# Editing a nanobody against an Asgard exonuclease

The target is an exonuclease from the Asgard archaea, possibly a single domain of it. The binding site is a β-strand and the helices and loops around it. All structures and outcomes here are computed, reflecting predicted interface quality without experimental support.

Target sequence: MPTLSESLKNIYVVLHNVHSASKTVETAQVVYGLGFSNFVVSKAEGSAAQAGVPDANRLAMKMKQNFMVLPDLKDVLEVLNIERPLLITSPVLTKERLDLNQLFERTKSEERIAIILSGSNSSFSRKEMDLGECRSLEARVDIGPAGTAAIILYALSMKE

Starting nanobody: QVQLVESGGGLAKPGGSLRLSCVATGTISRLLNPGWYRQAPGKDRELVAEITEDGSTKYADSVKGRFTISRDDAKNAVYLQMSDLKSEDTAVYYCNIDMEFDHHGRDGELYYWGQGTRVTVSS

Here is the predicted structure of the unmutated complex.
Amino acid sequence: MPTLSESLKNIYVVLHNVHSASKTVETAQVVYGLGFSNFVVSKAEGSAAQAGVPDANRLAMKMKQNFMVLPDLKDVLEVLNIERPLLITSPVLTKERLDLNQLFERTKSEERIAIILSGSNSSFSRKEMDLGECRSLEARVDIGPAGTAAIILYALSMKE
Amino acid sequence: QVQLVESGGGLAKPGGSLRLSCVATGTISRLLNPGWYRQAPGKDRELVAEITEDGSTKYADSVKGRFTISRDDAKNAVYLQMSDLKSEDTAVYYCNIDMEFDHHGRDGELYYWGQGTRVTVSS
Repeated sequence: MPTLSESLKNIYVVLHNVHSASKTVETAQVVYGLGFSNFVVSKAEGSAAQAGVPDANRLAMKMKQNFMVLPDLKDVLEVLNIERPLLITSPVLTKERLDLNQLFERTKSEERIAIILSGSNSSFSRKEMDLGECRSLEARVDIGPAGTAAIILYALSMKE
Repeated sequence: QVQLVESGGGLAKPGGSLRLSCVATGTISRLLNPGWYRQAPGKDRELVAEITEDGSTKYADSVKGRFTISRDDAKNAVYLQMSDLKSEDTAVYYCNIDMEFDHHGRDGELYYWGQGTRVTVSS
């Protein structure tokens, strides 16, 4: 399993408002599989809560990585002291694209960086979007949380 | 903000002793099953010791009788007393915390690793 530089150890991938066990496990697999240490689930419901979260926890234990489960997005921001949350929204809803060079420069500080992905087809609420910076990938449509994590994390890993 | 602070590593001679500490800071309700792991160069991370909420302990065979894990729930801390150190104990030692916390009246759960502290036993 690849080992990331110390500057990328501050990245936390947050899967928020997820109802699907498969989305939960697949996103965890992407995060840990690309050598990133920190996966967080907030507001898990349905099969995500009942099966996805336990399965993601077992994967974290097997791969000896970090896993957190919190009730809501605000709890994540407070527990981790996230000042500039980055919400990855649908390219249809948000025109401002994620600047991967700028994000990589942020990783060089001691700041914990939360990359927040929606586990719901309805995306984030307006109240949630007001919590941080909304950015989208250069894609025609929303490609889901695992795909989004894969693109962002792979790009960051290539820059170090 | 939640942090794990490890300390107590360093250089020791064979037969010596070290005491590792891991303190979880931030909003914490209780530790569940904390433990210590180690990773020698070129090897996978392996369990050294763990201690359950009810005080039950488990040790790797290679450290039984030489190492003692303990916990201080008032301080949210886990300790590893290492005695009769051997060269094969040389590794980076990681604290692992499985814990539960209350955040605004709603419970959260965290499975989290420390940064590691190096222990070197030179012969």

Numbering is sequential along each chain and follows no antibody scheme.

The target strand runs from Asn66 to Leu70. One neighbouring helix carries Ala60 and Met61, and another carries Asp75, Glu78 and Val79. The nanobody lays its CDR3 loop along the strand, with Glu109 and Tyr111 forming backbone hydrogen bonds to target Val69 and Phe67, respectively. Each candidate is built from and compared with the incumbent, the best design so far.

## Candidate 1: Y111M

With Y111M, predicted affinity falls sharply. Binder Tyr111 rests against target Ala60 and Met61 while its backbone pairs with Phe67. Methionine is hydrophobic but flexible and lacks both ring and hydroxyl. The variant cannot be placed reliably on the target, suggesting that hydrophobicity alone is insufficient here.

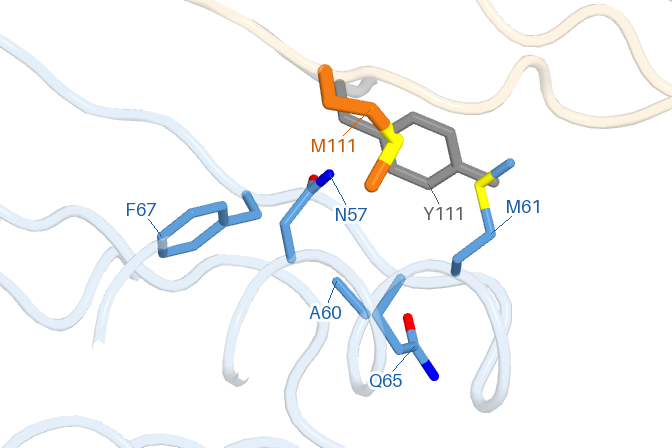
Y111M near target Ala60, Met61 and Phe67, with the old side chain gray, the new one orange and target residues blue. These views use one predicted model apiece and draw its polar contacts as dashes; the discussion ignores those that don't recur across predictions.

## Candidate 2: F101I, G108A, L110I

Combining F101I, G108A and L110I ranks far lower. In the incumbent's CDR3, Phe101 covers target Leu70 and Val79, Gly108 grazes Val69 and Leu70, and Leu110 meets Met68. The isoleucines branch close to the backbone and alanine restricts its flexibility, either of which could disturb the fit. No dependable pose emerges, and no single edit can be blamed.

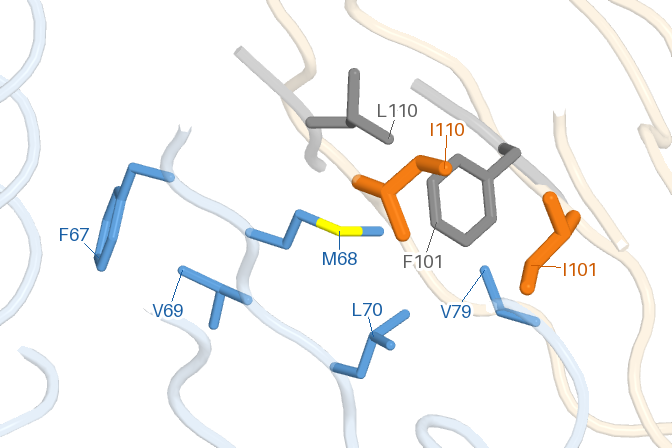
L110I and F101I beside target Met68, Leu70 and Val79.

## Candidate 3: Y111F

Y111F comes out far behind in the prediction. Phenylalanine keeps the ring that lies against target Ala60 and Met61 and drops only the hydroxyl, yet the binding pose becomes uncertain. The hydroxyl has no identified target partner, so the contacts do not explain this loss.

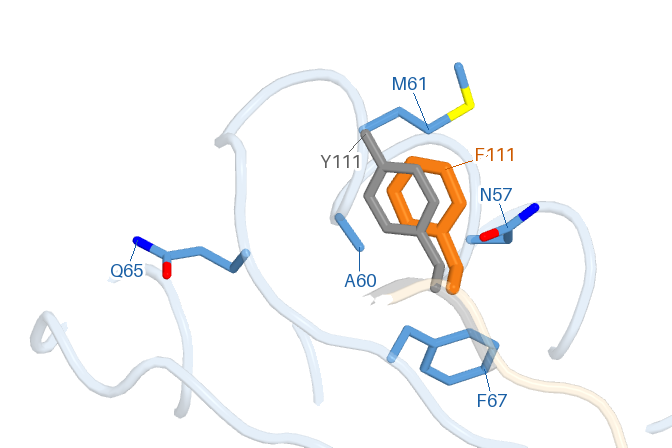
Y111F beside target Ala60, Met61 and Phe67.

## Candidate 4: H104K, G108M, Y112Q

Predicted affinity decreases greatly with H104K, G108M and Y112Q. Binder His104 hydrogen-bonds to target Glu78, while binder Tyr112 hydrogen-bonds to Tyr12 and lies against Asn66 and Met68. Both rings give way to flexible chains, and position 108 gains bulk. The resulting complex is too uncertain to show which change matters.

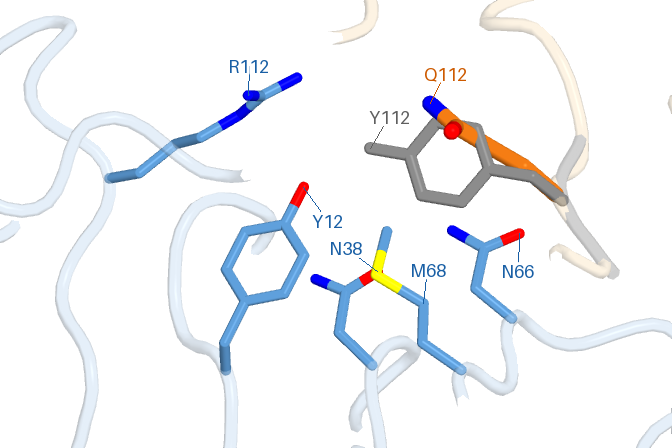
Y112Q laid onto the incumbent's pose, near target Tyr12, Asn66 and Met68.

## Candidate 5: Y112D

Y112D alone ranks much lower, and no convincing pose is found. Aspartate is short and charged, so it probably cannot reproduce the tyrosine's reach to target Tyr12 or its cover over Asn66 and Met68.

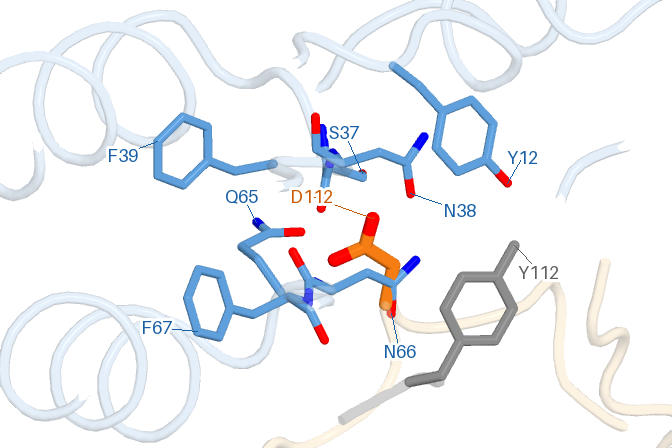
Y112D laid onto the incumbent's pose, near target Tyr12, Asn38 and Asn66.

## Candidate 6: F101L

F101L leaves predicted affinity about level, and the incumbent stays. The smaller leucine only brushes target Leu70 and Val79, where phenylalanine sits snugly, and binder Tyr112 loses its contact with Met68. This nonpolar patch appears to tolerate a looser hydrophobic partner.

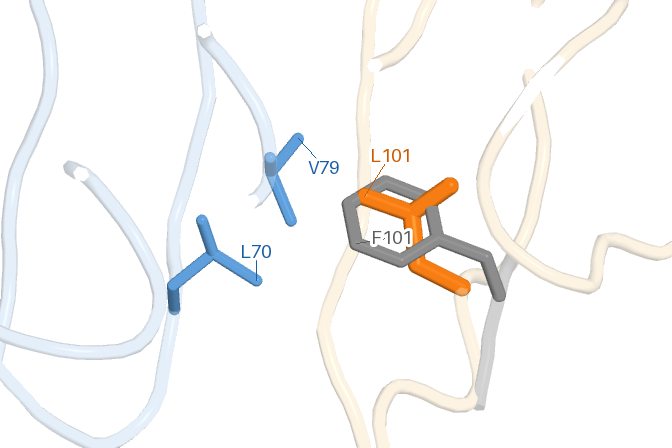
F101L facing target Leu70 and Val79.

## Candidate 7: D107E, G108S, Y111W

Together, D107E, G108S and Y111W make predicted affinity fall steeply. Binder Asp107 and Gly108 only skim the target between Val69 and Pro71, whereas Tyr111 is closely engaged. Tryptophan might crowd target Ala60 and Met61, but with simultaneous edits and no trustworthy pose, that remains a guess.

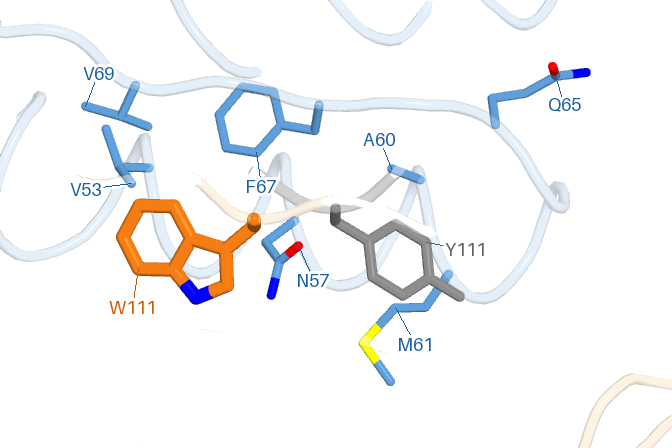
Y111W among target Asn57, Ala60, Met61 and Phe67.

## Candidate 8: H104Y

The H104Y candidate ranks far lower. Histidine at this CDR3 position hydrogen-bonds to target Glu78, while the tyrosine variant has no well-defined placement. Tyrosine can also donate a hydrogen bond, but its greater length may suit this geometry poorly.

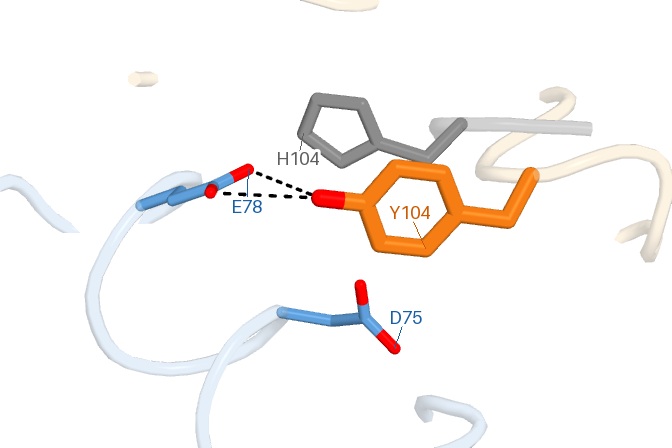
H104Y near target Asp75 and Glu78.

## Candidate 9: H104R, D107L, E109F

With H104R, D107L and E109F, predicted affinity rises substantially. Binder Arg104 turns the hydrogen bond to target Glu78 into a salt bridge, although neighbouring His103 loses its packing there. Leu107, like the aspartate it replaces, hardly meets target Pro71. Phe109 keeps the backbone bond to target Val69 and adds packing against Asn57 and Val69.

Both charge pairing and the added aromatic surface plausibly help, though this candidate cannot separate them. All three edits carry forward in the new incumbent.

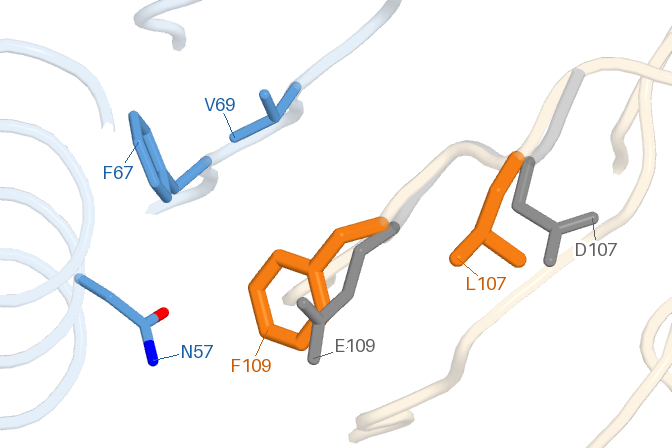
E109F and D107L, with target Asn57, Phe67 and Val69.

## Candidate 10: F109I

F109I comes out behind in the prediction. Isoleucine retains the backbone bond to target Val69 but loses the packing against Asn57 and Val69. Binder His103 regains contact with Glu78 without making up the difference. The broad phenylalanine ring seems to reach surface that a compact, branched side chain cannot.

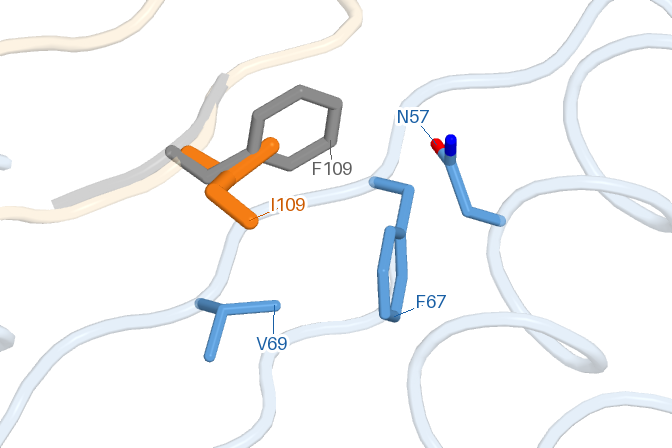
F109I beside target Asn57, Phe67 and Val69.

## Candidate 11: Y111N

Predicted affinity increases with Y111N. Binder Asn111 gives up target Ala60 but keeps the Met61 contact and the backbone bond to Phe67, and it adds a hydrogen bond to Asn57. Binder Asn96 and Trp113 now also lean on Met61, and His103 on Glu78, while Trp113 loses a hydrogen bond to the target's Lys64 backbone.

The small amide may supply a polar partner while letting its neighbours close around Met61. Earlier replacements at 111 were made in the starting design, so the benefit may depend on the altered loop. Y111N joins the incumbent.

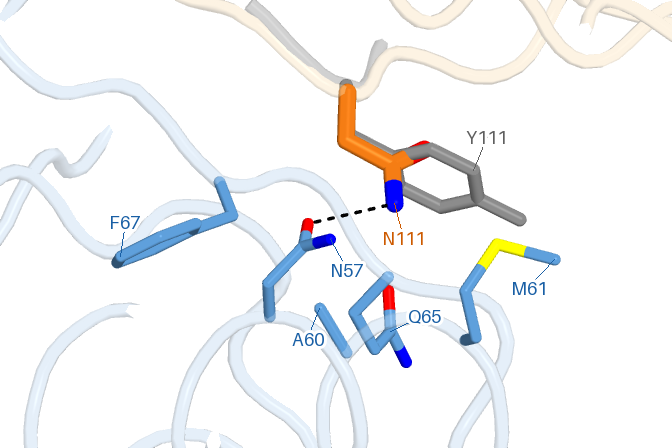
Y111N among target Asn57, Ala60, Met61 and Phe67.

## Candidate 12: F101R, G108Q, L110I

The combination of F101R, G108Q and L110I ranks much lower. Binder Arg101 finds no stable partner, abandoning target Leu70 and Val79. Gln108 gains contact with Leu70 and Pro71, and Ile110 still meets Met68. The nanobody's N-terminus picks up target Val79 and Asn81, but its His103 lets go of Glu78 and its Asn96 of Met61. Placing a charge at a nonpolar patch is a likely cause, though it is not tested alone.

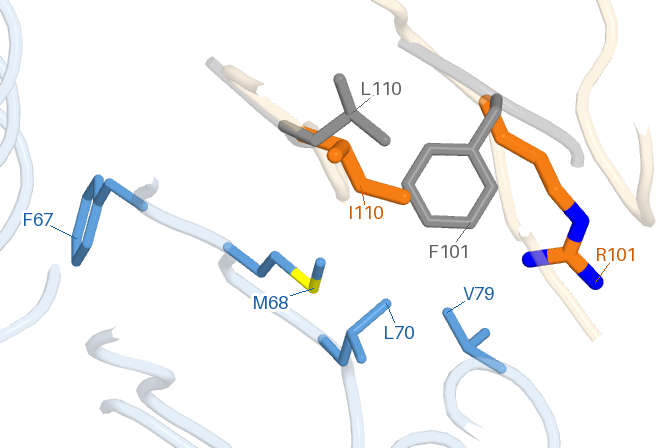
L110I and F101R near target Met68, Leu70 and Val79.

## Candidate 13: F101R, R106E, F109P

Predicted affinity falls heavily with F101R, R106E and F109P, and no reliable complex results. Each edit is suspect. Arginine again replaces a hydrophobic ring. Glutamate at 106 would turn a salt bridge with target Asp75 into repulsion. Proline at 109 removes the aromatic ring and the backbone NH available for pairing with target Val69.

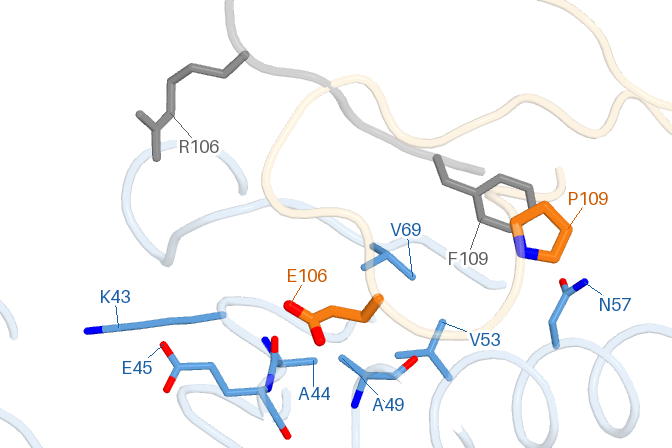
F109P and R106E laid onto the incumbent's pose, with target residues including Val53, Asn57 and Val69.

## Candidate 14: R104Y, F109L, Y112Q

R104Y, F109L and Y112Q together come out far behind in the prediction. Binder Arg104 only grazes target Glu78 in this incumbent, and tyrosine makes no lasting contact. Leu109 keeps its backbone bond but loses the packing against target Asn57, Phe67 and Val69, while Gln112 scarcely reaches Asn66. Thinner side-chain cover along the strand may account for the drop.

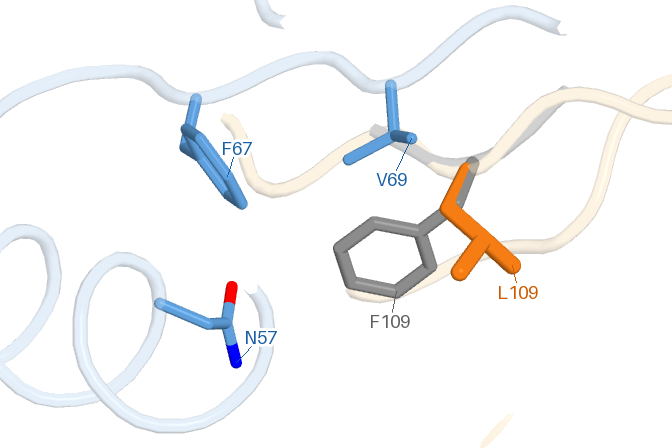
F109L beside target Asn57, Phe67 and Val69.

## Candidate 15: L110S, N111S, Y112T

With L110S, N111S and Y112T, predicted affinity decreases sharply. Binder Ser110 and Thr112 retain only faint contact with target Met68 and Asn66, respectively. Ser111 still pairs with the Phe67 backbone but loses Asn57 and Met61. These small hydroxyl side chains seem, as a group, too short to fill the interface.

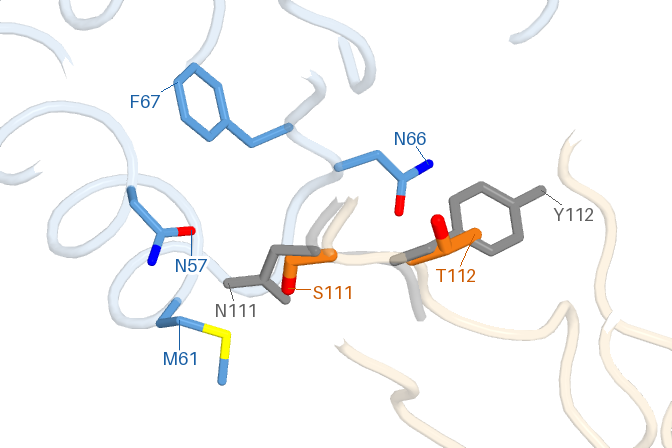
N111S and Y112T near target Asn57, Met61, Asn66 and Phe67.

## Candidate 16: F109S

F109S ranks far lower. Serine preserves the backbone bond to target Val69 but none of the ring's packing against Asn57, Phe67 and Val69. As with F109I, this isolated edit suggests that the phenylalanine side chain contributes well beyond backbone pairing.

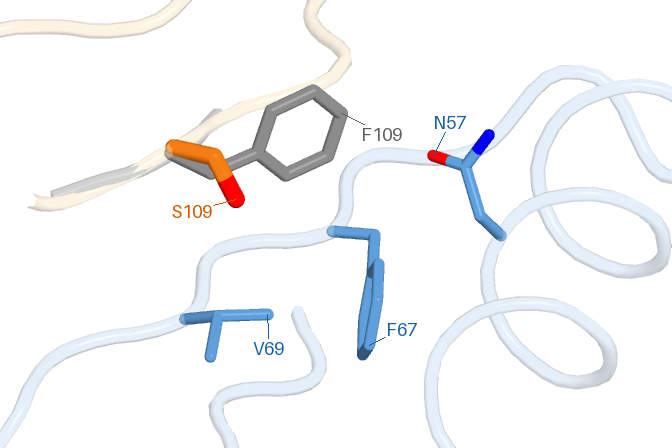
F109S beside target Asn57, Phe67 and Val69.

## The resulting design

Candidate 11 is the best overall. It carries H104R, D107L, E109F and Y111N, and its predicted affinity is far above that of the start, with a confidently modelled interface.

Final nanobody: QVQLVESGGGLAKPGGSLRLSCVATGTISRLLNPGWYRQAPGKDRELVAEITEDGSTKYADSVKGRFTISRDDAKNAVYLQMSDLKSEDTAVYYCNIDMEFDHRGRLGFLNYWGQGTRVTVSS

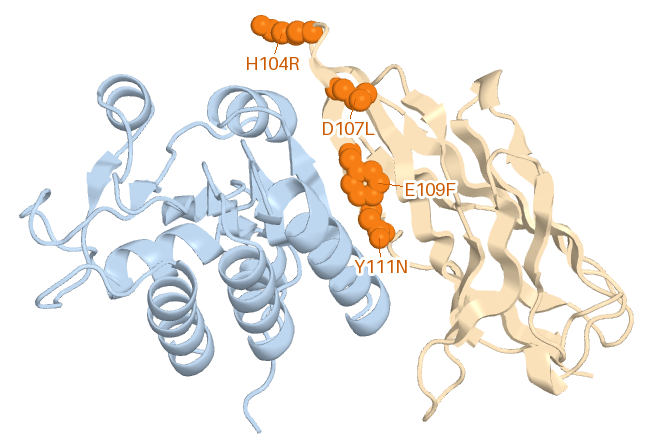
The whole final complex, with the target pale blue, the binder pale orange and side chains that differ from the start as orange spheres.

## What this target wants from a binder

The predictions favor a CDR3 that pairs its backbone with target Phe67 and Val69 and covers the adjoining surface with side chains. The clearest preferences are phenylalanine at binder position 109 and, in that setting, asparagine at 111, both engaging target Asn57. Binder Leu110, Tyr112 and framework Trp113 extend the interface over Met68, Asn66 and the region from Met61 to Gln65.

Near the other helix, the favored design offers hydrophobic Phe101 to target Leu70 and Val79, with leucine tolerated in the starting design. Binder His103 and Arg106 meet the acidic Asp75 and Glu78. Arg104 and Leu107 are retained, but neither has an isolated benefit.

The predictions argue against smaller or non-aromatic residues at 109, aspartate at 112 and tyrosine at 104, and against methionine or phenylalanine at 111 in the starting loop. More tentatively, because the edits come in groups, they disfavor arginine at 101, an acid at 106 and shrinking positions 110 to 112 together.